# Nanobody variants against phosphoribosyl-ATP pyrophosphatase

The site on bacterial phosphoribosyl-ATP pyrophosphatase is a mostly helical surface crowded with carboxylates, with a few tyrosines, histidines and lysines among them. Carboxylates are costly to strip of water, so a binder that covers them has to repay that cost while also fitting the shape of the surface.

All structures here are computed rather than measured, as is each verdict on whether a mutation strengthens, weakens or preserves binding.

Target sequence: MNHKSRPLDSLEQTILSRKQSPSEKSYTTQLLTGGIEKIGGKIIEEAAEVVEAAGESGEEGRQHTICEAGDVLYHLLVLMAYRGVSLAEVEAELARRFGVSGLEEKASRER

Starting nanobody: EVQLVESGGGVVQPGGSLRLSCAASGFTLSLYRMYWYRQAAGIERELIASIRRRRRRNYVDSVKGRFTISRDNSENTMYLQMNSLRAEDTGLYYCAAGRGPLADILDYWGQGTLVTVSS

Structure prediction before any mutation:
Amino acid sequence: MNHKSRPLDSLEQTILSRKQSPSEKSYTTQLLTGGIEKIGGKIIEEAAEVVEAAGESGEEGRQHTICEAGDVLYHLLVLMAYRGVSLAEVEAELARRFGVSGLEEKASRER
Amino acid sequence: EVQLVESGGGVVQPGGSLRLSCAASGFTLSLYRMYWYRQAAGIERELIASIRRRRRRNYVDSVKGRFTISRDNSENTMYLQMNSLRAEDTGLYYCAAGRGPLADILDYWGQGTLVTVSS
Repeated sequence: MNHKSRPLDSLEQTILSRKQSPSEKSYTTQLLTGGIEKIGGKIIEEAAEVVEAAGESGEEGRQHTICEAGDVLYHLLVLMAYRGVSLAEVEAELARRFGVSGLEEKASRER
Repeated sequence: EVQLVESGGGVVQPGGSLRLSCAASGFTLSLYRMYWYRQAAGIERELIASIRRRRRRNYVDSVKGRFTISRDNSENTMYLQMNSLRAEDTGLYYCAAGRGPLADILDYWGQGTLVTVSS
């Protein structure tokens, strides 16, 4: 089995698996059952944790920022799965912006 | 060789208090989410409290206001202060640790400490 996929792709697959095969013991299932309000509340909470961690000094603060960012990404992926949005679709939107944004920014500055 | 070792369990009367400890070795506590689980006879383990890397705490409704989870990163130890104990709090108490929010994927578990609440 080839499992050299990116960690975010693997995380998305785990979340989708939980959506298809719910378990009352699974935190992901509990989030999906709670819906947008529960998942959204966690996204906001985790985003605040990232900001607070980024304000900590030293290597411990850097490590906390890494960990909290992972938690934000996880909860965001859960919301996306809840709404039927894939990580690939979000990446495609960002890729479009790179092409369009670069041209628009240049034209703006040269005007 | 990572270990989590619980201590502080015992027999206590209803309304009493106990303080459980969970000493971690082989890893840095500050990078982990820490959890307390409880298992009554014939029932699966249930999550009752958690504490995050930055000490944000969460509790299930049945213990909220009576139990307090805390951590002392300098001692590499987590605690559970249990007040106003009830007969239904009787069970084995386990600590656990994990790096992420996927609660069904926990890296380490302790062996458990017994709490008995009886008159």

Numbering is sequential along each chain, without an antibody scheme. Every mutation is made in the binder, on the current lead, which at first is the starting nanobody.

## 1. R56N

In simulations of the complex, R56N is predicted to bind about as favorably as the current lead, which stays unchanged. In CDR2, R56 lies against target E49 and forms a salt bridge with it. Asparagine instead hydrogen-bonds to target E45 and E49, while binder R55 picks up a bridge to target E52. These gains plausibly offset the lost charge.

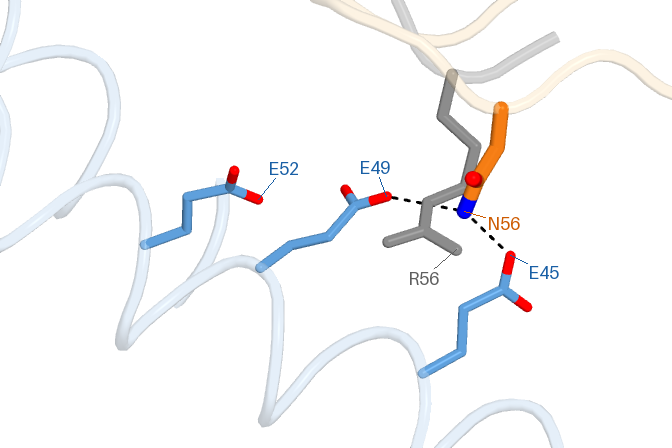
R56N near target E45, E49 and E52, with the old side chain gray, the new one orange and target residues blue. These views use one predicted model apiece and draw its polar contacts as dashes; the text counts only contacts that most of the models share.

## 2. L31R

Looking at L31R today. Predicted call: reduces binding. The CDR1 leucine only grazes target Q63, H64 and C67, and the arginine variant cannot be placed reliably, so the cause is unclear. Extra positive charge is apparently no automatic benefit on this acidic surface.

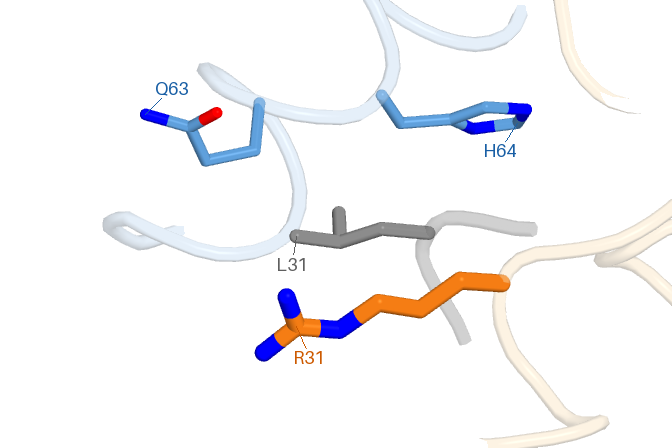
L31R beside target Q63 and H64.

## 3. R54D

In terms of binding the target, R54D is expected to be inferior to the current lead. R54 in CDR2 forms salt bridges with target E49, E52 and E56. The variant has no dependable modelled structure, but a short, negative side chain would presumably forfeit those bridges and be repelled by the glutamates.

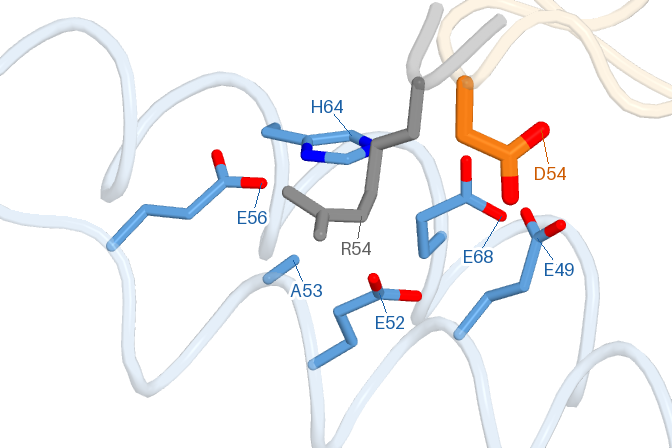
R54D among target E49, E52, A53 and E56.

## 4. D104Y

In simulations, the D104Y variant is predicted to bind less favorably than the current lead. D104 in CDR3 pairs with target R18, a positive charge at this largely negative site. Where the variant sits is uncertain, and either the lost charge or the bulky ring could be responsible.

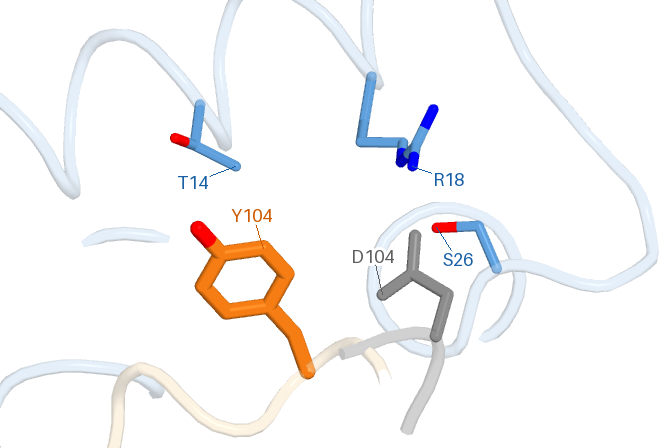
D104Y, laid onto the earlier design's pose, with target T14, R18 and S26.

## 5. D104R

Next is D104R. Predicted call: reduces binding. The aspartate that bridges to target R18 becomes a longer residue of the same charge as R18. Repulsion or crowding is a reasonable guess, though there is no trustworthy pose to check it against.

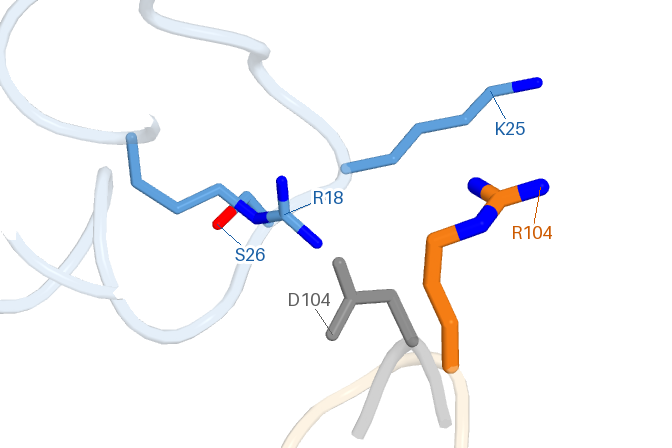
D104R near target R18, K25 and S26.

## 6. A103P

For binding the target, A103P is predicted to be superior to the current lead, and it is carried forward. The CDR3 alanine hardly reaches target Y27, whereas proline rests against it. Proline's ring offers an aromatic side chain more surface and also restricts the loop's backbone, and either effect may contribute.

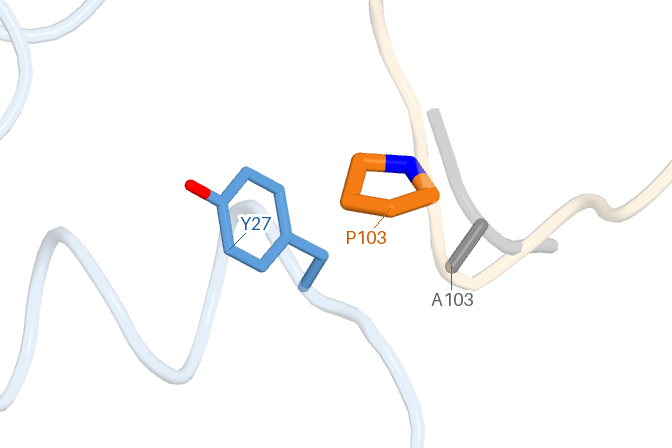
A103P beside target Y27.

## 7. L31I

In simulations, L31I is expected to bind about as favorably as the current lead, so leucine stays. Binder L31 now sits against target Q63, while isoleucine just brushes Q63, H64 and C67. Such a light contact seems indifferent to where a hydrophobic side chain of this size branches.

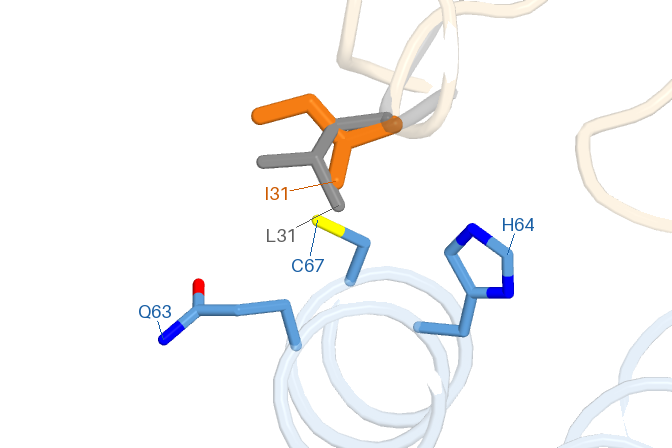
L31I with target Q63, H64 and C67.

## 8. R53W

Today's variant is R53W. Predicted call: weakens binding. R53 in CDR2 lies along target H64 and C67 and forms salt bridges with E68 and D71. The variant yields no reliable geometry. Tryptophan could supply packing surface, but it has no charge to offer those carboxylates.

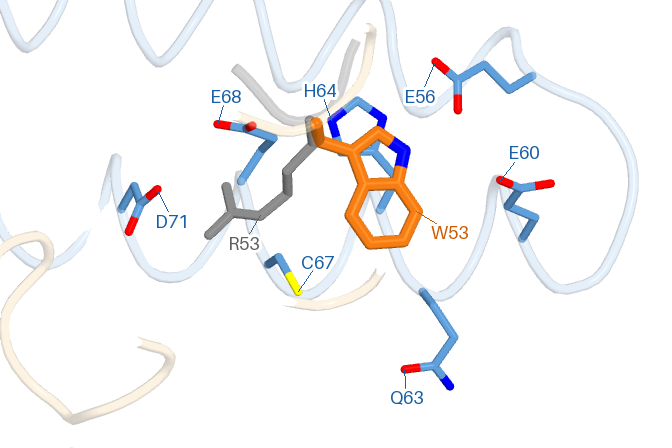
R53W among target H64, C67, E68 and D71.

## 9. D104Q

D104Q is expected to make the binder far inferior to the current lead. Here D104 both bridges to target R18 and leans on target S26, while the variant's contacts cannot be assigned. Tyrosine, arginine and glutamine are all larger than aspartate and lack its negative charge, so size and charge remain entangled as explanations.

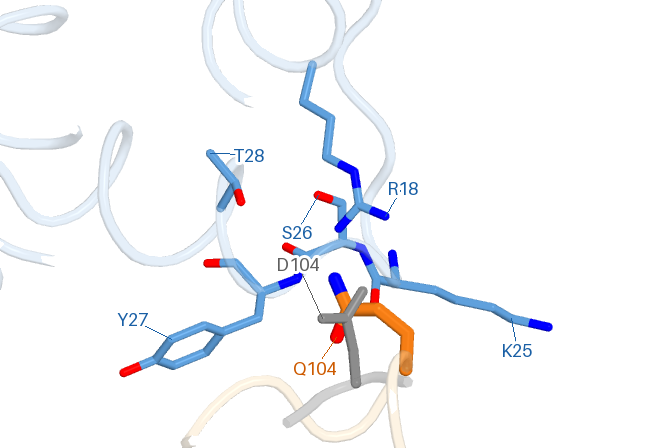
D104Q, laid onto the earlier design's pose, with target R18, K25, S26 and Y27.

## 10. R52Y

In the simulated complex, R52Y is predicted to bind more favorably than the current lead, and it is kept alongside A103P. R52 in CDR2 bridges to target E45 and E46, but also sits near the like charge of target K42. Tyrosine hydrogen-bonds to K42, E45 and E46 and lies against E45, E46 and E49. Its neutral hydroxyl can both donate and accept hydrogen bonds, which probably suits this patch of mixed charge.

Shifts elsewhere may also count. Binder L31 gains contact with target H64 and C67, binder R54 trades target E52 for E60, and binder S30 loses a backbone hydrogen bond to target H64.

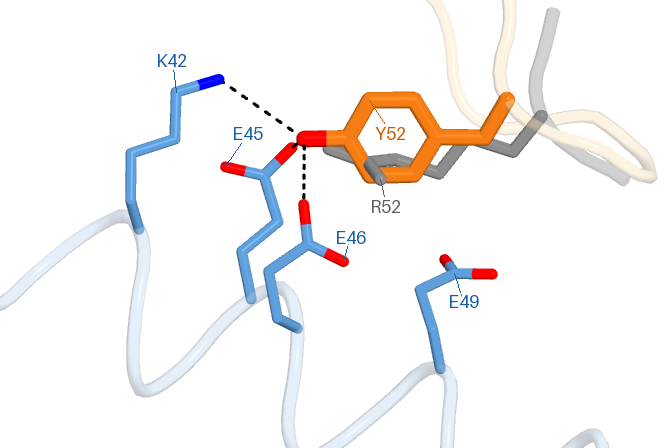
R52Y with target K42, E45, E46 and E49.

## 11. R54N

Looking at R54N today. Predicted call: greatly reduces binding. Binder R54 now bridges to target E56 and E60 and rests on H64. No convincing pose emerges for the variant. Since neutral asparagine loses ground as well as aspartate, the position seems to need arginine's positive charge or reach, beyond simply avoiding repulsion.

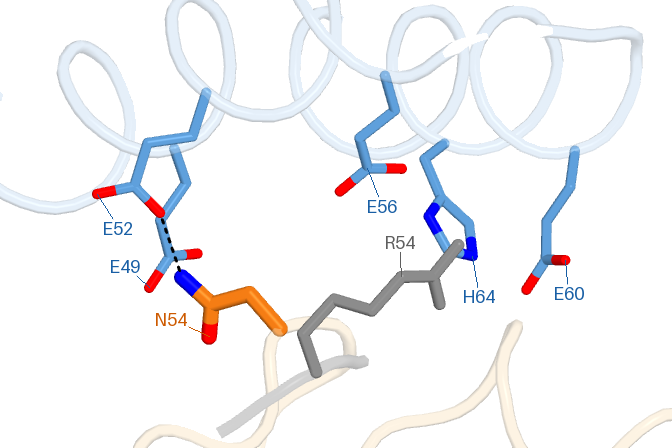
R54N near target E56, E60 and H64.

## 12. R53K

In terms of predicted binding, R53K is far inferior to the current lead. Lysine keeps the charge with which arginine engages target E68 and D71, but the variant's placement is unresolved. Charge alone appears insufficient: arginine's flat guanidinium can spread hydrogen bonds across neighboring carboxylates in a way that lysine's compact amine may not match.

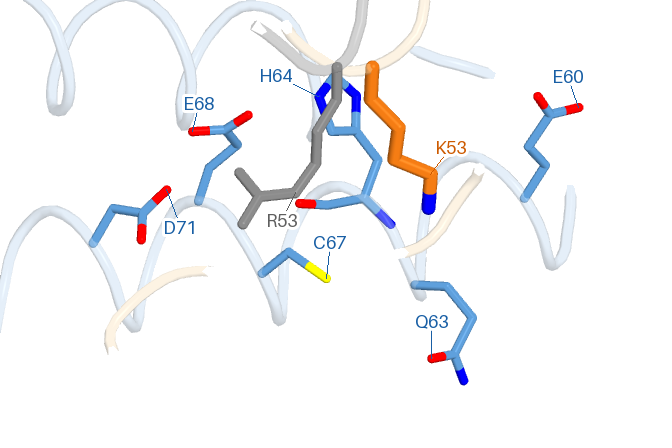
R53K with target H64, C67, E68 and D71.

## 13. S30M

In simulations, S30M is predicted to bind less favorably than the current lead. The CDR1 serine hydrogen-bonds to target E60. Methionine instead presses against E60 and H64, with a backbone hydrogen bond to H64. Meanwhile, binder Y52 loses its hydrogen bonds to target E45 and E46, and binder R54 switches from target E60 to E52. The added packing apparently does not repay the lost polar contacts.

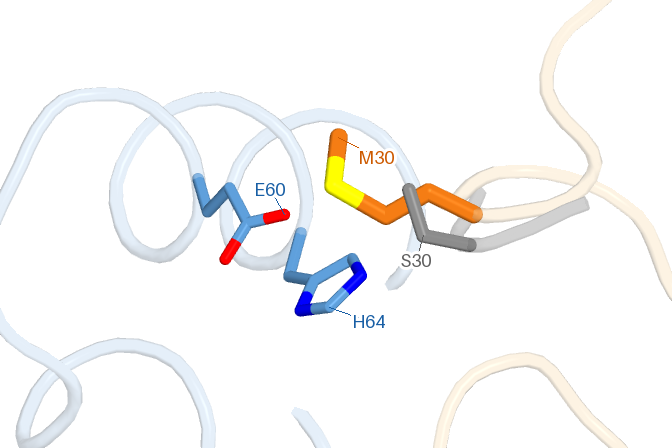
S30M beside target E60 and H64.

## 14. R53Y

Next is R53Y. Predicted call: sharply reduces binding. Tyrosine keeps arginine's packing against target H64 and C67, touches E68 and D71, and hydrogen-bonds to D71. However, the salt bridges are gone, and binder L31 loses its packing against target Q63, H64 and C67. Covering the carboxylates without balancing their charge is a likely cost.

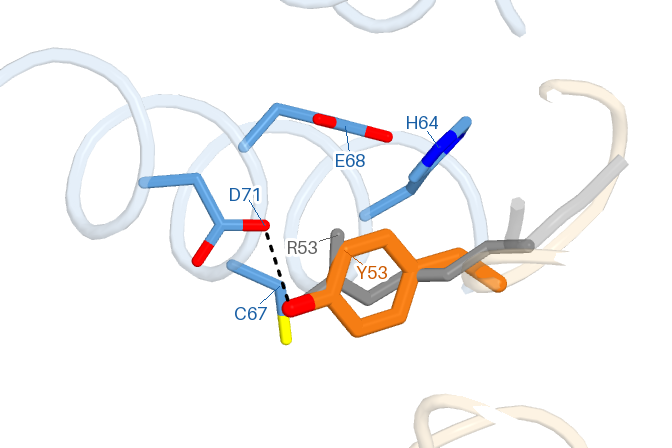
R53Y against target H64, C67, E68 and D71.

## 15. R33T

As a binder, R33T is expected to be far inferior to the current lead. R33 reaches from CDR1 to form salt bridges with target E46, E68 and D71. The variant's pose is too uncertain to read, but short, neutral threonine is unlikely to span or compensate this acidic cluster.

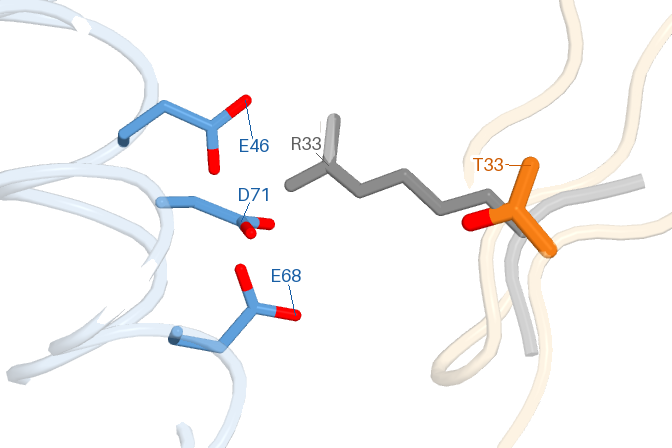
R33T with target E46, E68 and D71.

## 16. R53G

In simulations of the complex, the R53G variant is predicted to bind far less favorably than the current lead. Glycine removes the side chain that packs along target H64 and C67 and bridges to E68 and D71, and it may also loosen CDR2. No firm pose is available, but the result fits a specific need for arginine here.

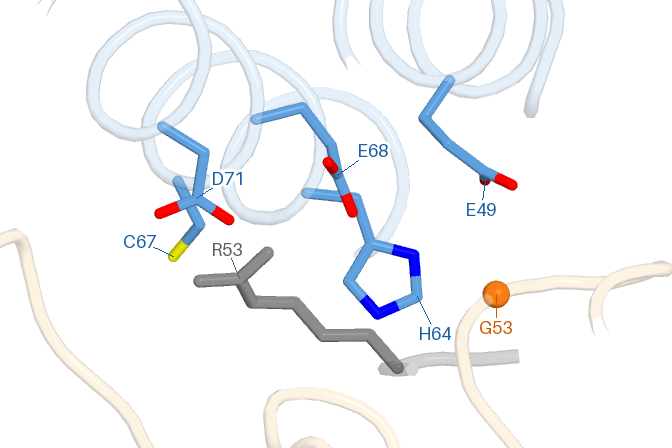
R53G near target H64, C67, E68 and D71.

## 17. L102E

Looking at L102E today. Predicted call: greatly enhances binding, and the mutation is kept. The CDR3 leucine contacts target L11, T14 and Y74, whereas glutamate lies against Y27 and Y74. Binder P101 gains packing against target D71, and binder D104 settles onto target S26 while giving up its bridge to R18.

Glutamate makes no salt bridge of its own, so the contacts do not readily explain a gain this large. A better seating of the whole loop is one possibility.

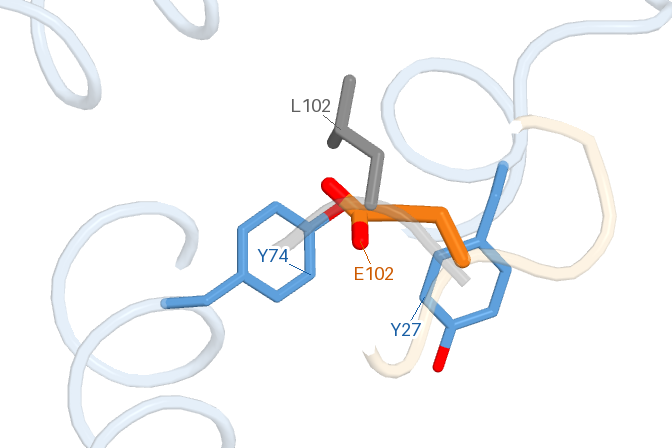
L102E with target Y27 and Y74, the old binder laid onto the new pose.

## What this target wants

The best design carries R52Y, L102E and A103P, and is predicted to bind far better than the starting nanobody, with a confidently modelled interface.

Final sequence: EVQLVESGGGVVQPGGSLRLSCAASGFTLSLYRMYWYRQAAGIERELIASIYRRRRRNYVDSVKGRFTISRDNSENTMYLQMNSLRAEDTGLYYCAAGRGPEPDILDYWGQGTLVTVSS

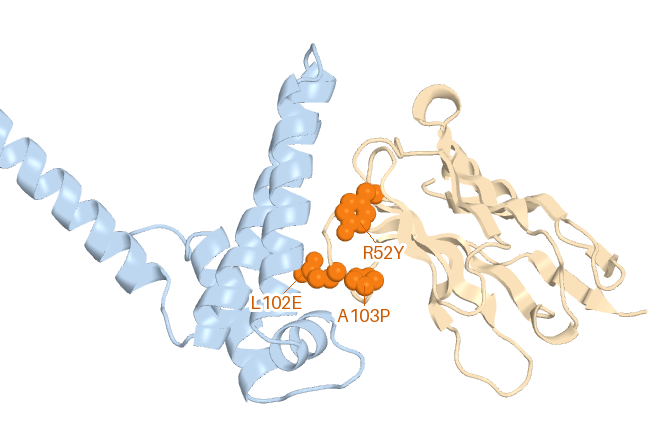
The final complex, with the target pale blue, the binder pale orange and the side chains that differ from the start as orange spheres.

The predictions favor arginine where the target's carboxylates cluster. In the final model, binder R33 pairs with target E46 and D71, binder R53 with target E68 and D71, and binder R54 with target E56 and E60. Every replacement tried at these positions lowers predicted binding, even lysine at 53. Binder position 56 is more forgiving and accepts asparagine. At position 52, where target K42 interrupts the acidic surface, a hydrogen-bonding tyrosine is preferred.

In CDR3, the predictions favor P101, E102 and P103 fitted against the target's Y27, Y74 and H75 surface, although P101 itself is untested. Aspartate remains the preference at binder position 104. It ends up against target S26 and Y27 and hydrogen-bonds to the Y27 backbone, so its value may extend beyond the R18 bridge.

In CDR1, the models prefer serine to methionine at position 30, and leucine or isoleucine at 31. They argue against arginine at 31, against larger neutral or positive residues at 104, and against choosing a charge from the site's overall acidity without checking the residue's immediate neighbors.